Biochemist: Which surface does this 66-residue minibinder cover? Its target is DNA-directed RNA polymerase subunit omega, from the PVC group.

The target sequence is: MNLNYLNIAEEKIPNIPMLVNLISYRTRQLNAGARPMVKPDHPEQDKHDIVLKEIAEGLLTAEMVFSQEEPEIPGLDFDASILL

The starting binder is: PSKEEAYNAADRLNTKMYYALEAIIRRIAREAGLSKSTEKALLKDKHIFAIKLQDFLDSIVDIVFQ

Here is the predicted structure of the unmutated complex.
């Protein structure tokens, strides 16, 4: 995993659970055949690093993938109470 | 549940695990008297762990819904 891209991505999306979910969602799209929005650093680059590059370059954002109405409210608050 | 719903459930579980791990790390740091720099390093490892855990959970979904 490229720590340089990860550090930049964390600066852009400091809500780390949201960042992780975004990486996962976009990686699944790439695995399904979606084209990267950036040129990979090399042809066989790990898809996680491709996604981190997309985020680092500002081409992929959490708002672009997660509508405000779907991911934000029921799971996070409810899940926190369940853990305790 | 659909495959997409299963991925969403995996996302929510990973979020729960992330906050639980954060709480455990903070408790250990307090009880062991760890330095701020040591606590910060452990919290960074948590971010990498969360990415890997999501990968693992997604792979389980893929196996179940193949």
């Amino acid at each position: 995993m490229n720590l340089n891209y990860l550090n930049i991505a964390e600066e852009k999306i400091p809500n780390i659970p949201m960042l992780v979910n975004l990486i996962s969602y976009r990686t699944r799209q790439l695995n399904a055949g979606a084209r990267p929005m950036v040129k990979p650093d090399h042809p066989e680059q790990d898809k996680h690093d491709i996604v981190l590059k997309e985020i680092a370059e500002g081409l992929l954002t959490a708002e672009m993938v997660f509508s405000q109405e779907e991911p934000e409210i029921p799971g996070l608050d409810f899940d926190a109470s369940i853990l305790l | 549940p659909s495959k997409e719903e299963a991925y969403n459930a995996a996302d929510r579980l990973n979020t729960k695990m992330y906050y639980a791990l954060e709480a455990i790390i903070r408790r250990i740091a307090r009880e062991a008297g760890l330095s701020k720099s040591t606590e910060k390093a452990l919290l960074k490892d948590k971010h990498i762990f969360a990415i890997k855990l999501q990968d693992f959970l997604d792979s389980i979904v893929d196996i179940v819904f193949q």

Structural biologist: Two binder helices cover a mostly helical surface, where the target's nonpolar I16, P17, V20 and I23 lie between its charged E10 and R28. All structures and binding outcomes here are computed, not measured.

Biochemist: The first step changes the binder's second helix with L42A and Q54G. What happens?

Structural biologist: L42 has no stable target contact, while Q54 rests on target V20 and S24. Predicted binding is greatly improved, making this the baseline. G54 only grazes S24, and binder T15 gains a hydrogen bond to target N21. Less bulk may let the helices settle better, though neither change is isolated.

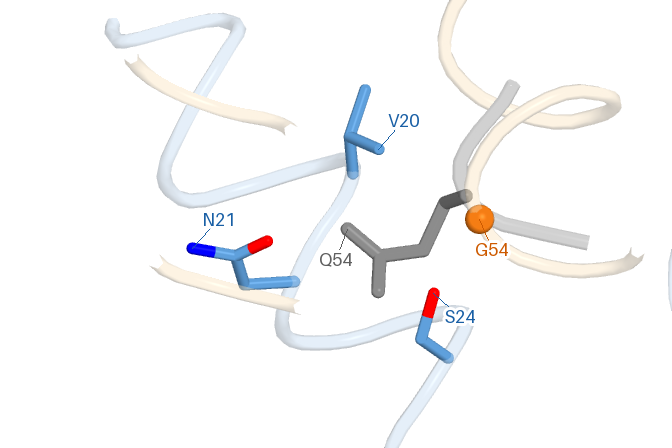
Q54G beside target V20, N21 and S24, with the old side chain gray, the new one orange and target residues blue. Dashes in these pictures mark polar contacts in a single prediction; the text counts only contacts that most of the models share.

Biochemist: What about Y19R and A32E, in the first helix?

Structural biologist: Y19 lies against target P17; A32 has no steady partner. The variant ranks far lower. It cannot be placed reliably, so contacts offer no explanation.

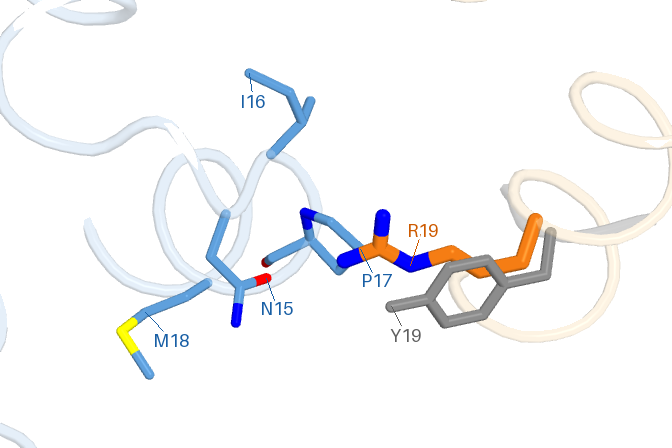
Y19R laid onto the earlier pose, near target N15, I16, P17 and M18.

Biochemist: And Y7R with I51L?

Structural biologist: Y7 leans on target R28, and I51 nestles among target M1, V20, I23 and H48. Computed binding goes down sharply, leaving the pose uncertain. Repulsion between arginines or a poorer leucine fit could be responsible.

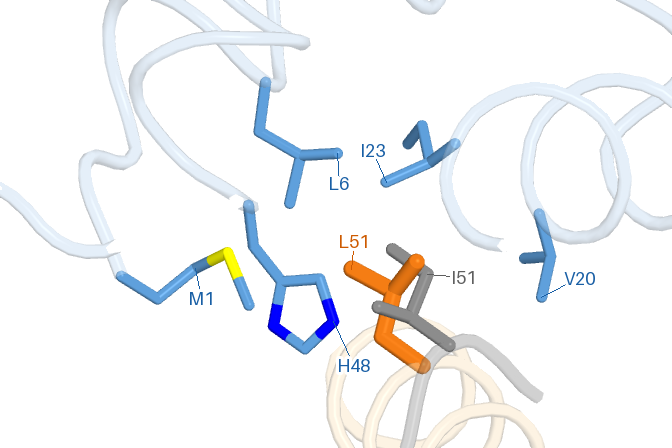
I51L amid target M1, L6, V20, I23 and H48.

Biochemist: How do Y19V and D58Q fare?

Structural biologist: Y19 touches target P17, and D58 forms a salt bridge with target R28. The pair is predicted to bind far worse. V19 loses its contact, while Q58 hydrogen-bonds to target S24 and touches R28 without pairing charges. Either loss may matter.

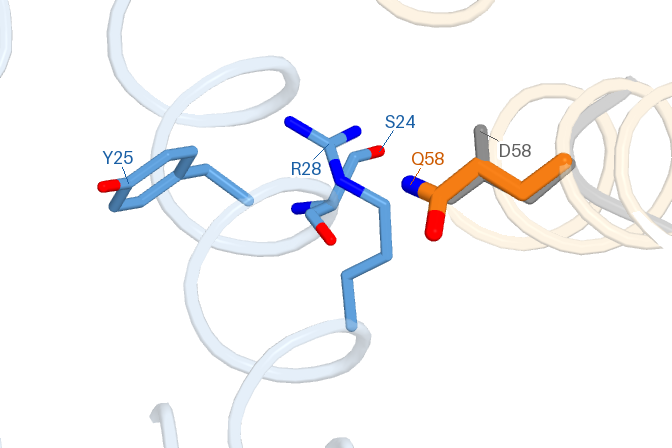
D58Q near target S24, Y25 and R28, with the old binder laid onto the new pose.

Biochemist: What do D11Y and D55H do?

Structural biologist: D11 touches target N21 and pairs with target R28; D55 hydrogen-bonds to target H48. Predicted binding is reduced. H55 keeps that bond, but Y11 retains only the N21 contact. The pose shifts, taking binder A50 and I51 off target V20, which may compound the lost salt bridge.

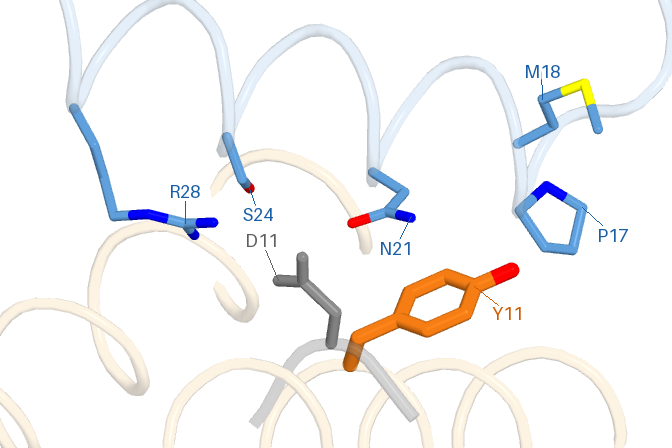
D11Y with target P17, M18, N21, S24 and R28.

Biochemist: And Y18F with D55N?

Structural biologist: Y18 covers target I16 and P17, and D55 bonds to target H48. Predicted binding is essentially unchanged, so the baseline stays. In a shifted pose, F18 keeps both contacts and N55 merely brushes H48, suggesting that the hydroxyl and that hydrogen bond are dispensable.

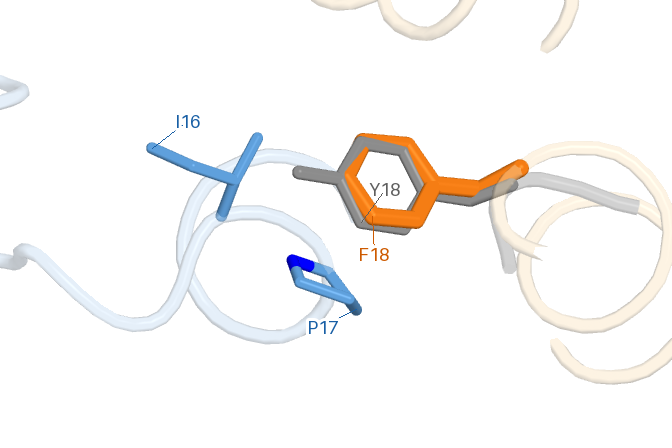
Y18F beside target I16 and P17.

Biochemist: What does D58V do alone?

Structural biologist: D58 both rests against target R28 and pairs with its charge. This step ranks far lower. Valine preserves the touch without the salt bridge, so the charge probably matters, consistent with D58Q.

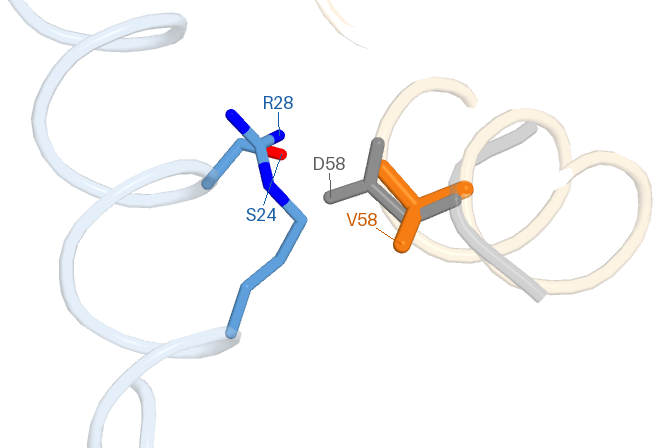
D58V near target S24 and R28, with the old binder laid onto the new pose.

Biochemist: How about K44R and I48F?

Structural biologist: K44 hydrogen-bonds to target N7 and pairs with target E10; I48 touches target L6. Computed binding goes down. Yet R44 keeps both interactions and F48 adds target M1 and L3, so the contacts leave this unexplained.

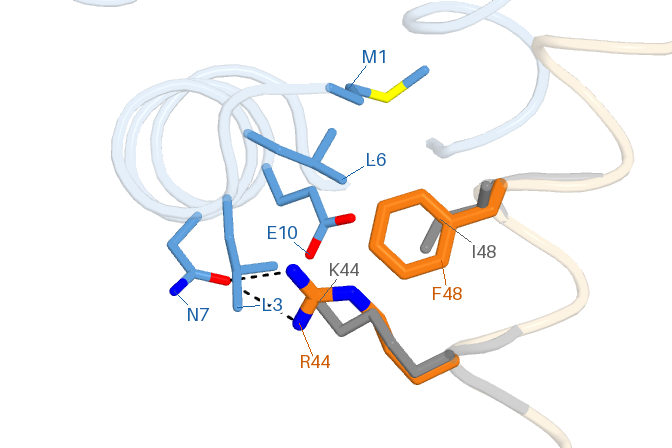
K44R and I48F near target M1, L3, L6, N7 and E10, with the old binder laid onto the new pose.

Biochemist: What follows from M17I and A20I?

Structural biologist: Neither of these first-helix residues steadily touches the target. The variant is predicted to bind better and becomes the baseline. The isoleucines make no lasting contact here either; improved packing within the binder is one possibility.

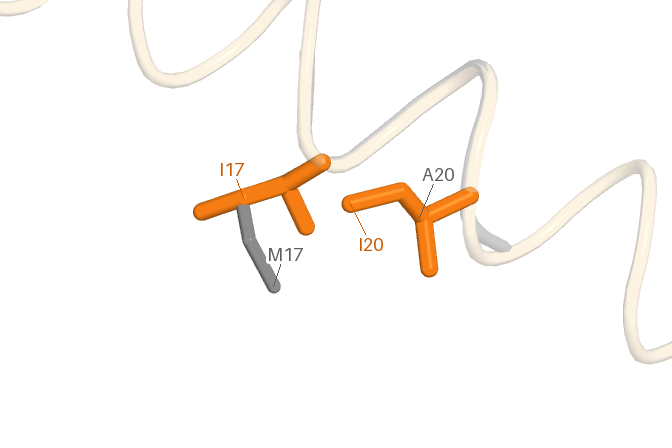
A20I and M17I, with the old binder laid onto the new pose and no target residue close enough to draw.

Biochemist: And Y7D with H47R?

Structural biologist: Y7 meets target R28, while H47 hydrogen-bonds to target E10 and touches target I16. Predicted binding is greatly reduced. D7 and R47 form salt bridges with R28 and E10 respectively, but the pose moves and binder K44 loses target N7 and E10. R47 may compete with that lysine.

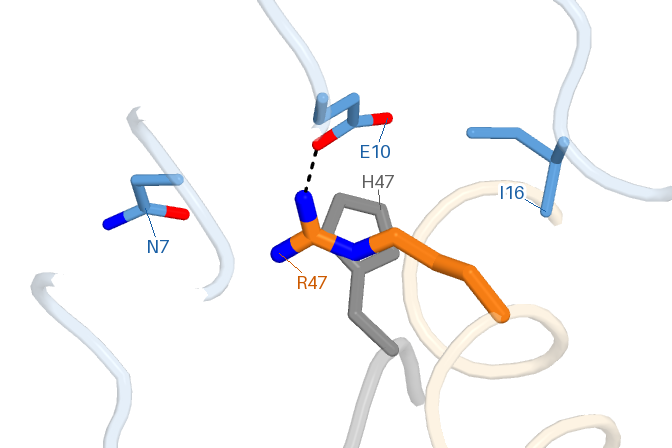
H47R beside target N7, E10 and I16.

Biochemist: What about R12K with Y19R?

Structural biologist: R12 skims target L76, and Y19 sits on target P17. This ranks lower. K12 has no stable contact, while R19 still reaches P17. An aromatic ring may suit proline better, though position 19 never changes alone.

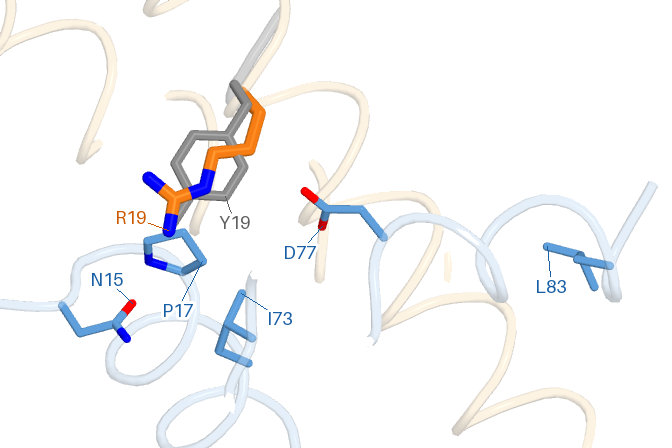
Y19R with target N15, P17, I73, D77 and L83.

Biochemist: How do T15Y and H47M compare with the baseline?

Structural biologist: T15 touches target P17 and hydrogen-bonds to target N21; H47 engages target E10 and I16. The variant is predicted to bind worse. Y15 retains P17, and M47 lies against target L6, E10 and I16, but both hydrogen bonds disappear, a plausible cost.

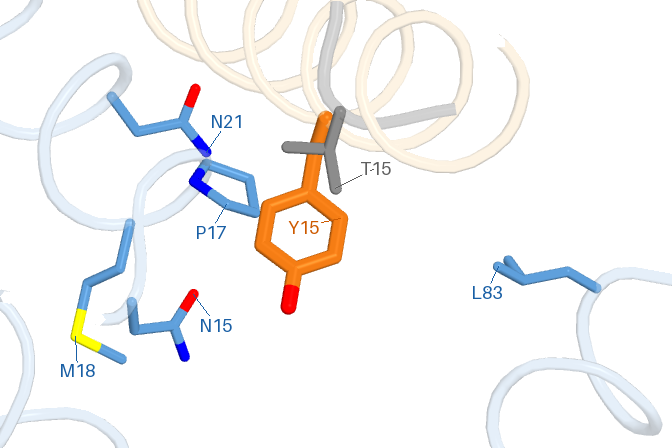
T15Y among target N15, P17, M18, N21 and L83.

Biochemist: And Y7H with I48M?

Structural biologist: Y7 contacts target R28, and I48 now touches target M1 and L6. Computed binding goes down. H7 stays on R28, while M48 trades L6 for target L3. Either the smaller ring or the more flexible chain might fit less snugly.

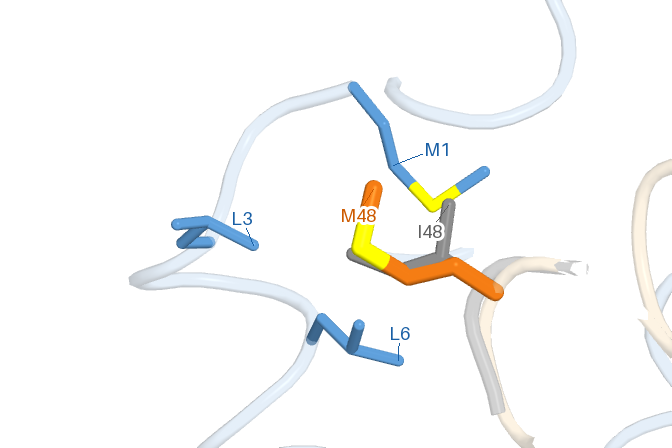
I48M beside target M1, L3 and L6.

Biochemist: What does A32K do?

Structural biologist: A32 lacks a steady target partner. The ranking hardly moves, and the baseline stays. Lysine finds no partner either, which may explain the tolerance.

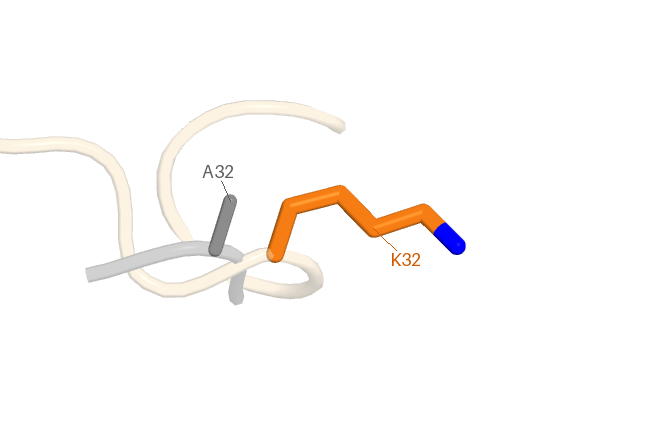
A32K, with no target residue close enough to draw.

Biochemist: And K46L, in the second helix?

Structural biologist: K46 also lacks a steady target partner. This variant ranks far higher and becomes the baseline. L46 makes no stable contact, though packing against target E10 passes from binder K44 to H47. That hardly explains the gain; leucine might stabilize the binder's fold.

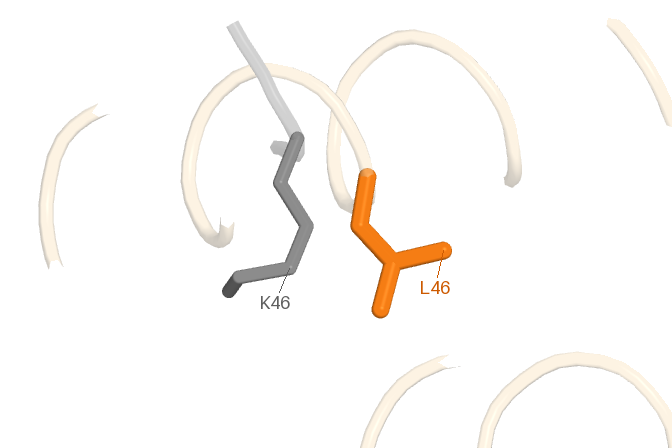
K46L, with no target residue near enough to show.

Biochemist: What happens with Y7W and G54Q?

Structural biologist: Y7 rests on target R28, and G54 grazes target S24. Predicted binding is sharply reduced. W7 keeps R28 and Q54 reaches target V20 and S24, but binder D11 loses its salt bridge and T15 its hydrogen bond. Bulk at 54 may prop the binder away, echoing the first step.

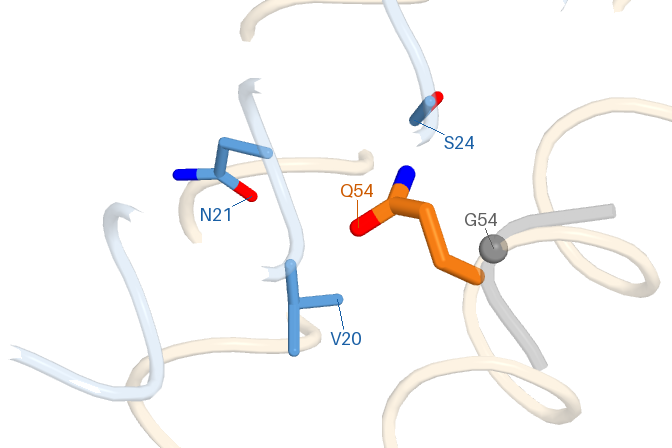
G54Q beside target V20, N21 and S24.

Biochemist: How about H47F with G54Y?

Structural biologist: H47 engages target E10 and I16; G54 just brushes target S24. The pair is predicted to bind far worse. F47 spreads over target L6, E10, I16, L19 and V20 without the hydrogen bond, and Y54 meets target S24 and R28. Binder I48 loses target M1 and L6, and I51 loses V20, so the rings may displace useful packing.

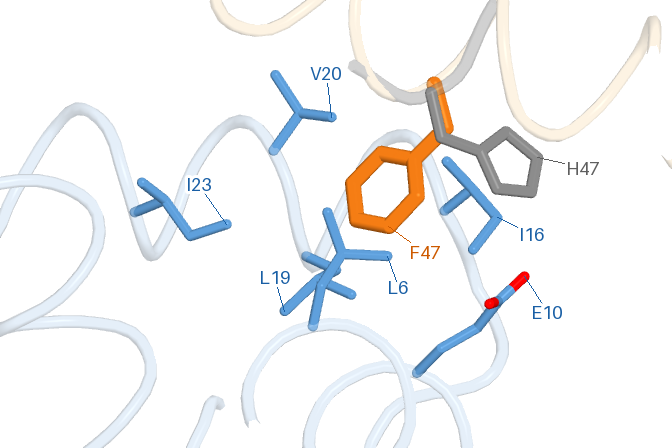
H47F among target L6, E10, I16, L19, V20 and I23.

Biochemist: And T15S?

Structural biologist: T15 touches target P17 and hydrogen-bonds to target N21. Predicted binding is about the same, so threonine stays. Serine keeps only the hydrogen bond, suggesting that the methyl group adds little.

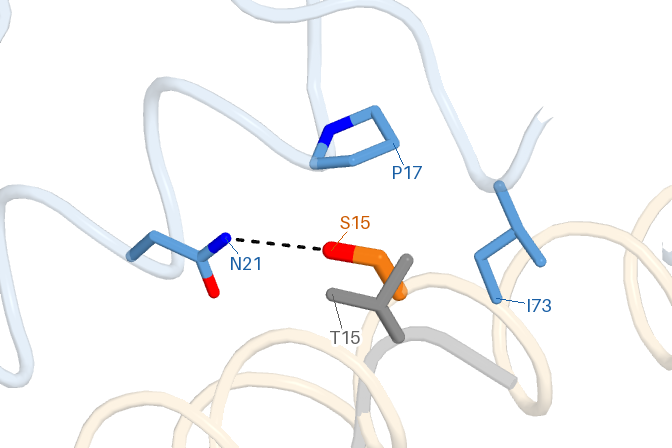
T15S near target P17, N21 and I73.

Biochemist: Which design ranks highest overall?

Structural biologist: The baseline carrying M17I, A20I, L42A, K46L and Q54G, which is predicted to bind far better than the start. Its confidently modelled interface also places binder I20 against target L83, with binder R27 hydrogen-bonding to the backbone of target L84.

Its sequence is: PSKEEAYNAADRLNTKIYYILEAIIRRIAREAGLSKSTEKAALKDLHIFAIKLGDFLDSIVDIVFQ

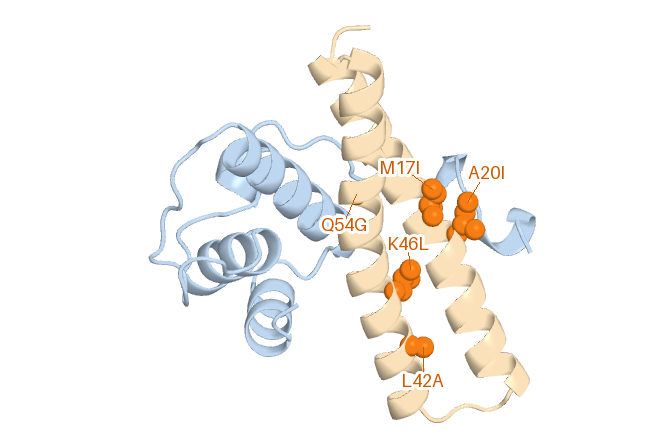
The whole final complex, with the target pale blue, the binder pale orange and side chains that differ from the start as orange spheres.

Biochemist: So what does this target want from a binder?

Structural biologist: The predictions favor a nonpolar center flanked by paired charges. Binder aromatics at 18 and 19 cover the target's I16 and P17 patch, while binder I48, A50 and I51 cover target M1, L6, V20 and I23. Target R28 is best served by aspartate at binder 58, the clearest preference, supported by binder D11 and Y7. Binder K44 and H47 suit target E10, and a small hydroxyl side chain at 15 suits target N21.

They also favor leucine at binder 46, despite its lack of direct contact, and, from paired changes only, glycine at 54 and isoleucines at 17 and 20. They argue against removing the charge at 58, and more tentatively against adding bulk at 15 or 54 or replacing binder Y7, Y19 or H47, even when the replacement touches more of the target.